Substitutions in a minibinder against Carboxylicivirga CheW

The binder covers a surface of the chemotaxis protein CheW, from Carboxylicivirga, made mostly of strands, with helical and loop residues alongside. Hydrophobic side chains lie there among acidic and basic ones, and some backbone groups are open to hydrogen bonding.

The target sequence is MMKEQMTSIISFLINNEVFAFDTLKVRSILEFDKVTLVPNTKEYLLGVINLHGNIIPIADLRVMMGVEDVVNNVDTAIIVVSDDDKTDSLIGLVVDGVKEVFDLDESEIRESVMNGNTGLVHAFSGCIHQNDEFVHIIDLKEVVQEIEK

The starting design, a helical minibinder of 69 residues, is RDPRIEELLREMPPDQRRRIRALLDATARLKETPLGKDKEGFAAFNEANAKLSDDDQAKLFAIYEAARQ

Here is the predicted structure of the unmutated complex.
């Protein structure tokens, strides 16, 4: 069994669907506005930001999930994450908005239904049902591996 | 307050204990209100995280592992 022990998750929106990952992996929650564009990169790699002296690559998670014609607004956010507890793996992920942080009972986790729908087919470790919505739990290691290919 | 967490914190140097406790408190605050309604909560969380070293992050992970038993 390869599930990490999660007690708290942060949820967010991509194209009106709810996704989440372990809050322990989150380093900052930022408004989307000051990205230095970097040409000649993958479509989902937007550029970099300087966060407290660290140059952090910014990837658009919405584009990685296959969303066409993404639109930025006041709710658009960057979630700065690390898939390990090392600072050299910091990556900023653009999402449509941050929703909430809540505690997760591992017994509520069911198998993911998102497999095969995106370029991130192996990036989902499960889902839960909360407030009449499915919350799709992301395996951050798989997302980072896709970015680093 | 979880007694296992308080014991782990007590064994840390005072400065490290203060930084990690600030992050735990900021995280707990985020659970109280939907995130779109507590922008000061984002700032507090970001500030607390920015003060953590790699060693602080490793200790925070150990705290979460202890709490999950």
């Amino acid at each position: 069994m390869m599930k990490e022990q999660m007690t708290s998750i942060i949820s967010f929106l991509i194209n009106n669907e709810v996704f989440a990952f372990d809050t322990l992996k989150v380093r900052s929650i930022l408004e989307f506005d000051k990205v230095t564009l970097v040409p000649n990169t993958k479509e989902y790699l937007l550029g970099v930001i300087n966060l407290h002296g660290n140059i952090i690559p910014i990837a658009d998670l919405r584009v990685m999930m296959g969303v066409e014609d993404v639109v930025n607004n006041v709710d658009t956010a960057i979630i700065v994450v690390s898939d390990d507890d090392k600072t050299d793996s910091l990556i900023g992920l653009v999402v449509d908005g941050v929703k909430e942080v809540f505690d997760l009972d591992e017994s509520e986790i069911r198998e993911s239904v998102m497999n095969g729908n995106t370029g991130l087919v192996h990036a989902f470790s499960g889902c839960i049902h909360q407030n009449d919505e499915f919350v799709h739990i992301i395996d951050l290691k798989e997302v980072v591996q896709e970015i680093e290919k | 307050r979880d007694p296992r967490i308080e014991e782990l914190l007590r064994e840390m140097p005072p400065d490290q204990r203060r930084r990690i406790r600030a992050l735990l408190d900021a995280t707990a605050r985020l659970k109280e209100t939907p995130l779109g309604k507590d922008k000061e909560g984002f700032a507090a969380f970001n500030e607390a995280n920015a003060k953590l070293s790699d060693d602080d992050q490793a200790k925070l992970f150990a705290i979460y592992e202890a709490a999950r038993q």

All structures and effects on binding described here are computed predictions, not laboratory measurements. Each candidate carries a substitution in the binder and is ranked against the parent, meaning the best design so far.

Lys31Met changes a helix 2 lysine that lies against target Val101 and forms a salt bridge with target Asp103. Carrying it, the binder is predicted to bind far worse than the parent. No reliable pose emerges, plausibly because methionine keeps the length but loses the charge.

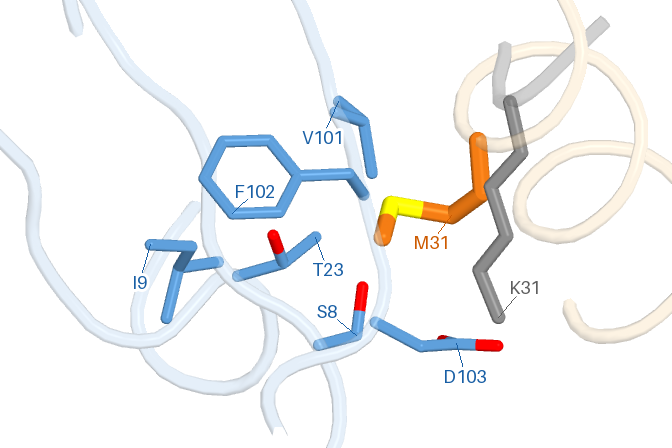
Lys31Met laid onto the parent's pose near target Val101 and Asp103, with the old side chain gray, the new one orange and target residues blue. Only one of the repeated predictions is pictured each time, with dashes for its possible hydrogen bonds; the description keeps to bonds found in a majority of the models.

Asn46Arg replaces a helix 3 asparagine that touches target Ser28 and hydrogen bonds to the backbone of target Ile29. When introduced, it severely impairs modelled binding. The binder cannot be placed with confidence; arginine is probably too long for a position so near the target backbone.

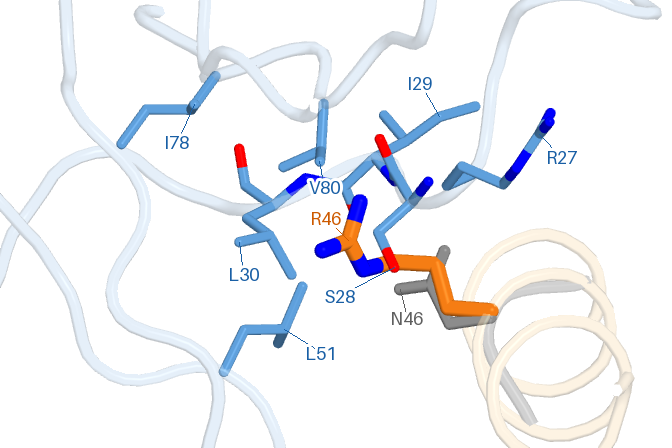
Asn46Arg laid onto the parent's pose, with target Ser28 and Ile29.

Leu30Tyr alters a helix 2 leucine resting on target Val101. Swapping in tyrosine is expected to leave a much weaker binder. The pose becomes uncertain, suggesting that this hydrophobic contact has little room for a ring with a polar tip.

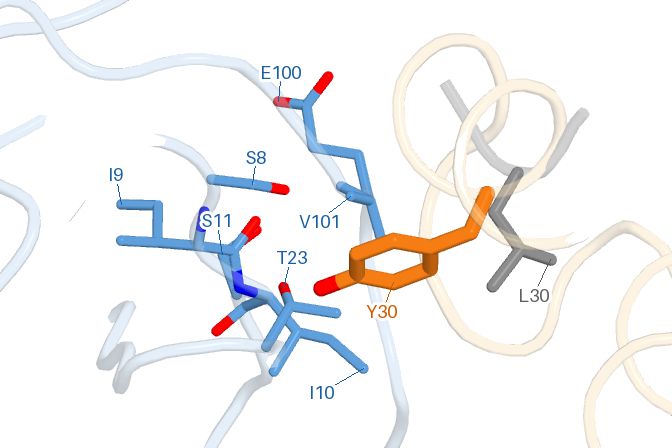
Leu30Tyr superimposed on the parent's pose, near target Ile10 and Val101.

Asn49Thr changes a helix 3 asparagine that hydrogen bonds to the backbone of target Val26 and leans on target Arg27. In our computational screen, it is predicted to weaken binding sharply. No dependable complex results. Threonine is polar, but may be too short to reach that backbone.

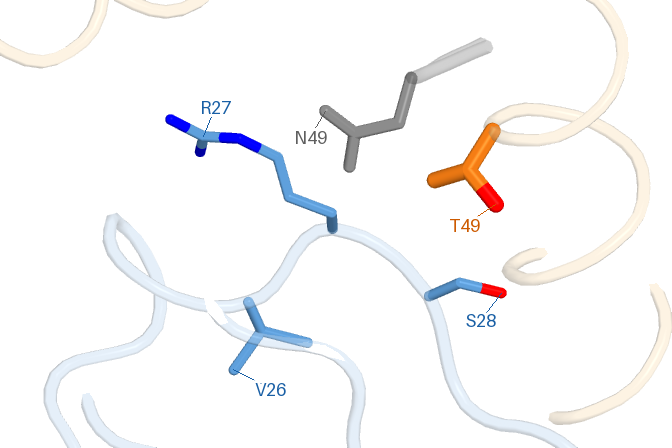
Asn49Thr beside target Val26, Arg27 and Ser28.

Lys31Leu returns to the lysine that meets target Val101 and Asp103. With leucine there, the binder is predicted to bind far worse than the parent. Its placement is unresolved, as with methionine, and both results point to a need for the salt bridge.

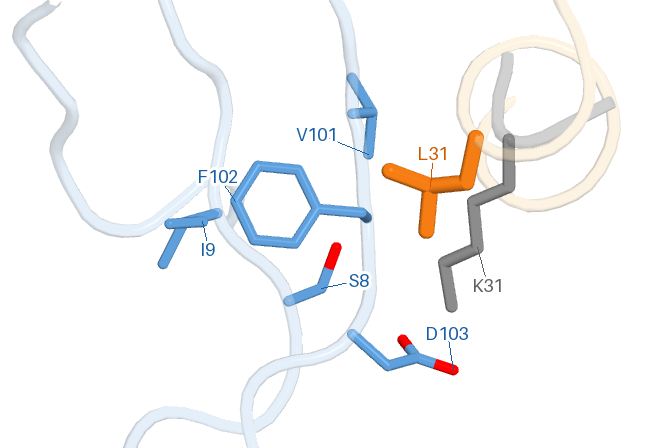
Lys31Leu laid onto the parent's pose, with target Val101 and Asp103.

Asn49Trp puts a large aromatic group in place of the asparagine bonded to target Val26. Once introduced, it greatly impairs predicted binding. There is no trustworthy pose to inspect, but bulk seems no substitute for the small amide's hydrogen bonding.

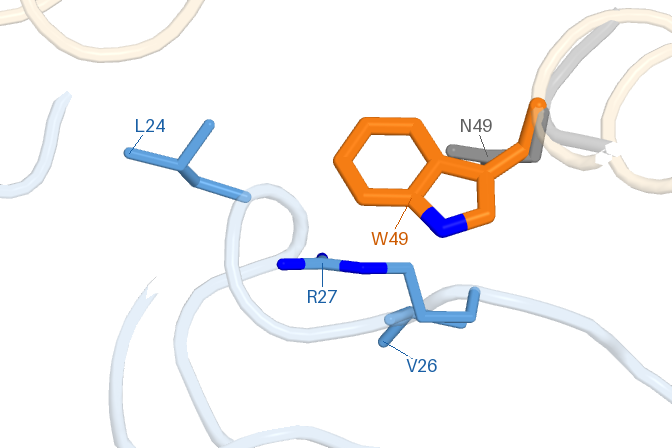
Asn49Trp overlaid on the parent's pose, with target Leu24, Val26 and Arg27.

Gln57Ala trims a helix 4 glutamine lying against target Arg27. Swapping in alanine is expected to leave a weaker binder. The docking is uncertain, and a methyl group presumably cannot span the gap to the arginine.

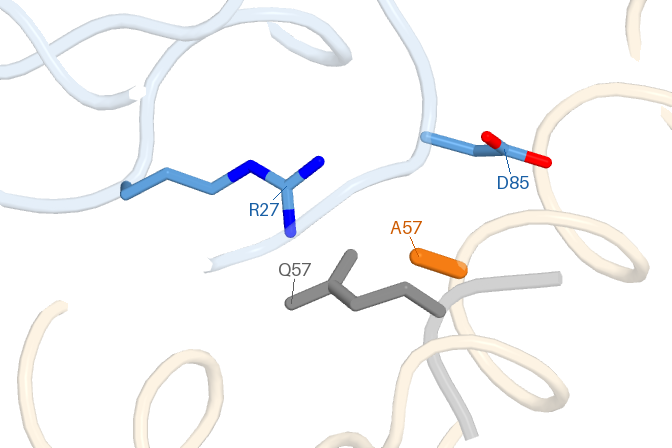
Gln57Ala with target Arg27 and Asp85.

Arg68Ser shortens a helix 4 arginine that runs along target Gln5, Met6 and Thr7, hydrogen bonding to the Gln5 backbone. Our screen predicts that it weakens binding. Serine touches only Gln5 and lacks the hydrogen bond, so reduced coverage may be the cost.

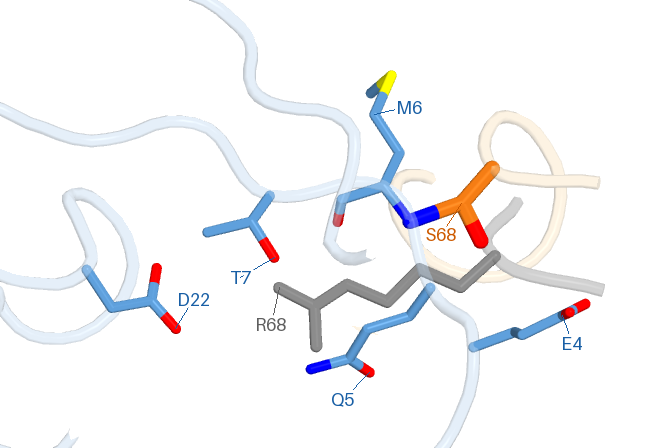
Arg68Ser near target Gln5, Met6 and Thr7.

Asn46Leu exchanges the asparagine at target Ser28 and Ile29 for a nonpolar residue of similar size. Carrying it, the binder is modelled as binding far worse than the parent. No clear pose forms, probably because leucine's side chain cannot hydrogen bond to the strand.

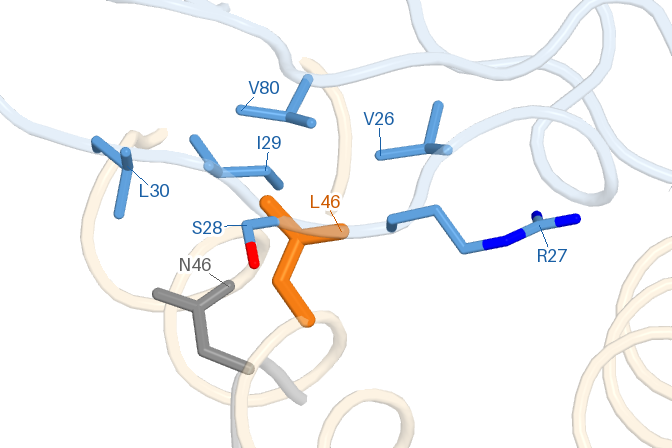
Asn46Leu laid onto the parent's pose, with target Ser28 and Ile29.

Phe61Arg replaces a helix 4 phenylalanine that sits on target Leu24. When introduced, it improves predicted binding. The arginine forms a salt bridge with target Asp85, which appears to outweigh both the nearby positive charge of target Lys25 and the loss of binder Arg68's hydrogen bond to the target Gln5 backbone. This candidate becomes the parent.

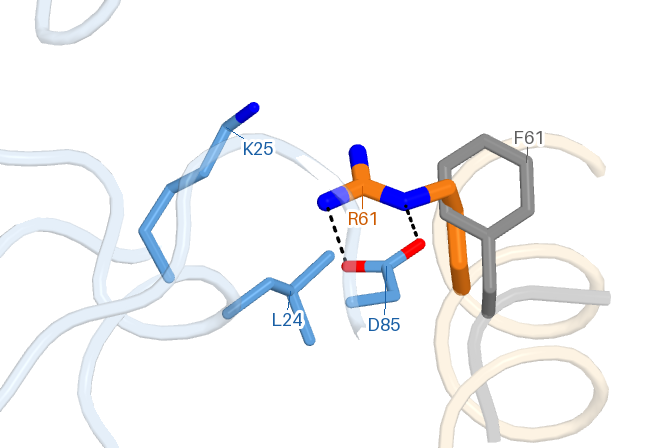
Phe61Arg with target Leu24, Lys25 and Asp85.

Met12Leu changes a loop residue with no persistent target contact. Swapping in leucine is expected to give a stronger binder. Leucine makes no lasting contact either, and binder Phe45 loses touch with target Thr23, so the contacts do not explain the gain. The substitution is carried forward with Phe61Arg.

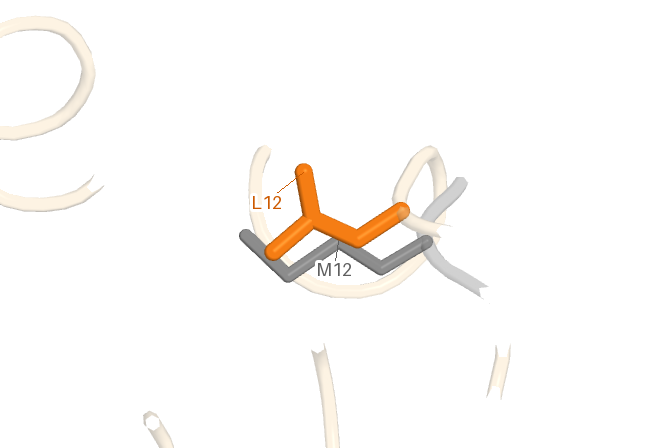
Met12Leu, with no target residue near enough to draw.

Ala50Pro alters a helix 3 alanine that touches target His52 in the current parent. In our screen, it is predicted to weaken binding greatly. The binder finds no convincing placement. Proline likely distorts the helix that presents binder Asn46 and Asn49.

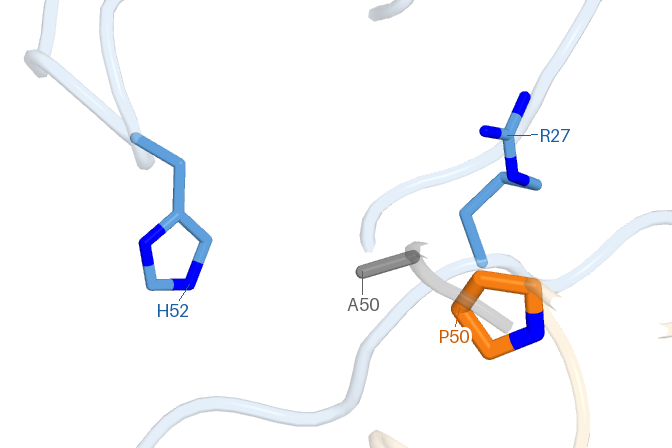
Ala50Pro near target Arg27 and His52.

Arg61Leu removes the arginine that now forms salt bridges with target Asp22 and Asp85 and lies against target Lys25. Carrying leucine, the binder is predicted to bind worse than the parent. Leucine settles on target Leu24, as phenylalanine did, and binder Phe45 regains target Thr23. Charge pairing seems worth more here than hydrophobic contact, and arginine stays.

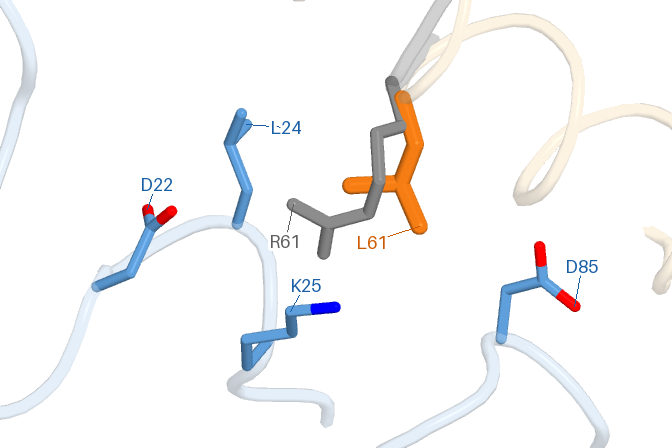
Arg61Leu among target Asp22, Leu24, Lys25 and Asp85.

Leu60Glu places an acid where a helix 4 leucine meets target Leu24. When introduced, it has little effect on computed binding. Glutamate keeps that contact, perhaps through its methylene groups, and binder Gln57 gains a hydrogen bond to target Arg27. The parent is retained.

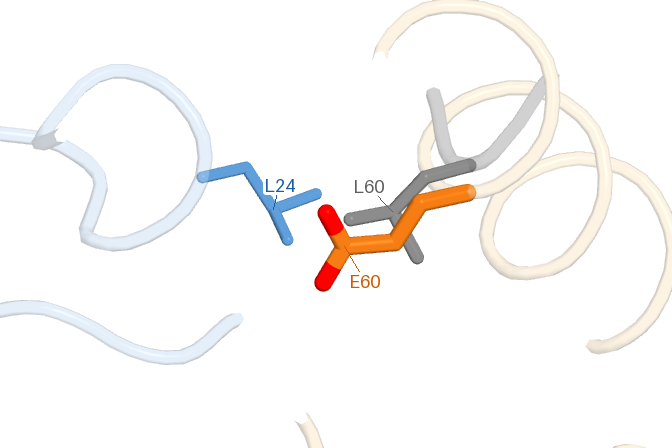
Leu60Glu beside target Leu24.

Leu35Ile changes a loop leucine nestled against target Ile10, Val98, Lys99 and Glu100, with a hydrogen bond between its backbone and that of Lys99. Swapping in isoleucine is expected to leave a roughly equal binder. It only grazes Val98 and Lys99, and the contacts do not show why that costs so little. Leucine is kept.

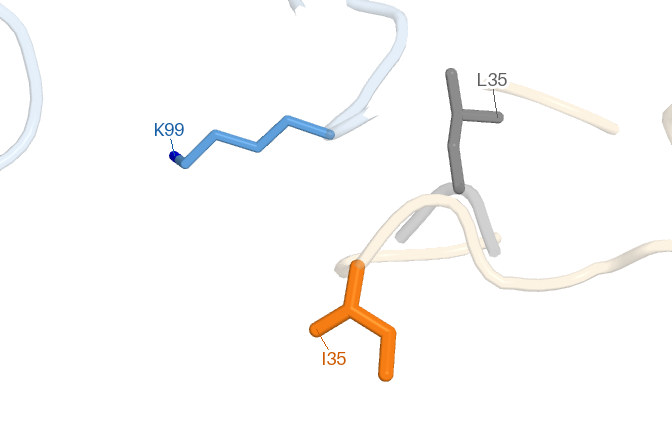
Leu35Ile near target Lys99, with the parent laid onto the new pose.

Asn49Asp puts a charge on the residue that now hydrogen bonds to the backbone of target Val26 and Arg27. Our screen predicts much weaker binding. The pose is undetermined. Aspartate keeps the shape but loses the hydrogen bond donor, which, with the threonine and tryptophan results, suggests that both the amide and its reach matter.

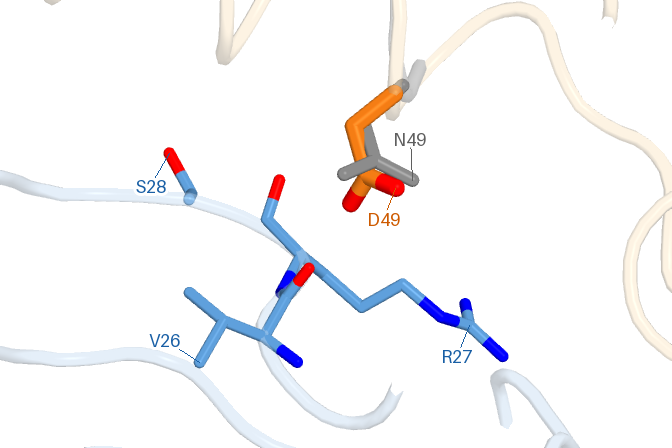
Asn49Asp overlaid on the parent's pose, with target Val26 and Arg27.

Asn46Thr replaces the asparagine now hydrogen bonded to target Ser28 as well as the target Ile29 backbone. With threonine, the binder is predicted to bind far worse than the parent. No reliable arrangement appears. Like arginine and leucine, threonine probably cannot reproduce the amide's bonding geometry.

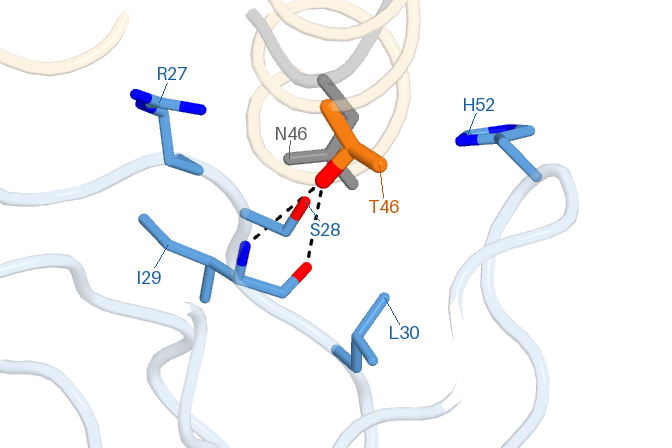
Asn46Thr with target Ser28 and Ile29.

Phe42Ile changes a helix 3 phenylalanine resting on target Ile29 and Val98. When introduced, it improves modelled binding. Isoleucine retains only the Ile29 contact, while binder Phe45 again reaches target Thr23. The smaller side chain may let the helix seat more comfortably. This candidate becomes the parent.

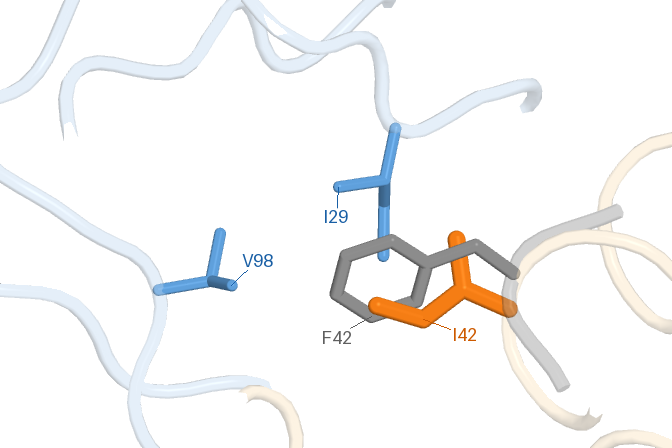
Phe42Ile with target Ile29 and Val98.

Arg68Ile replaces an arginine that, in this parent, hydrogen bonds to target Gln5 and forms a salt bridge with target Glu106. Swapping in isoleucine is expected to leave binding about the same. Isoleucine lies against Gln5; elsewhere, binder Leu35 loses target Ile10, and binder Arg61 no longer brings its charge close to target Lys25. Isoleucine may supply bulk that serine lacked, though the parents differ. The substitution is not kept.

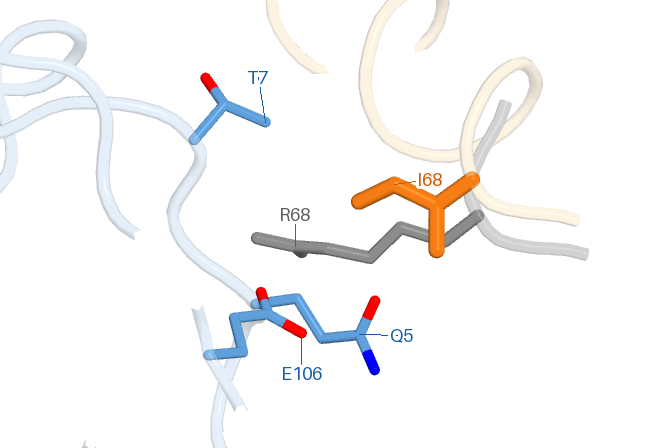
Arg68Ile near target Gln5, Thr7 and Glu106.

The best design in the series carries Met12Leu/Phe42Ile/Phe61Arg. It is predicted to bind far better than the starting design, with a confidently modelled interface.

Its sequence is RDPRIEELLRELPPDQRRRIRALLDATARLKETPLGKDKEGIAAFNEANAKLSDDDQAKLRAIYEAARQ

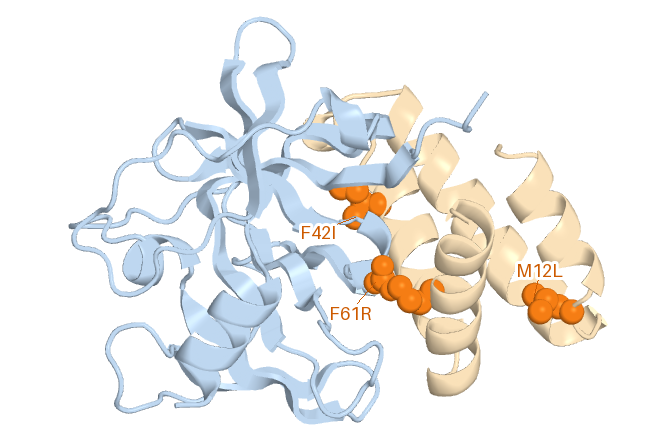
The whole final complex, with the target pale blue, the binder pale orange and the Met12Leu/Phe42Ile/Phe61Arg side chains as orange spheres.

Against this target, the predictions favor asparagines at binder positions 46 and 49, on an unbroken helix, hydrogen bonding to the target backbone at Val26, Arg27 and Ile29. They also favor positive side chains facing the target's acids: binder Lys31 for target Asp103, and binder Arg61 for target Asp22 and Asp85. The final model adds a salt bridge from binder Lys39 to target Glu31 and hydrogen bonds from binder Asp54 to target Thr87, though no candidate tests these.

At hydrophobic positions 30 and 42, aliphatic side chains fare better than the aromatic ones compared, with binder Leu30 on target Val101 and binder Ile42 on target Ile29. Leucine is also preferred at binder position 12, for unclear reasons, while positions 35, 60 and 68 tolerate some change. The predictions argue against replacing either asparagine, removing the charge at 31 or 61, putting proline at 50, or cutting 57 or 68 down to a small side chain.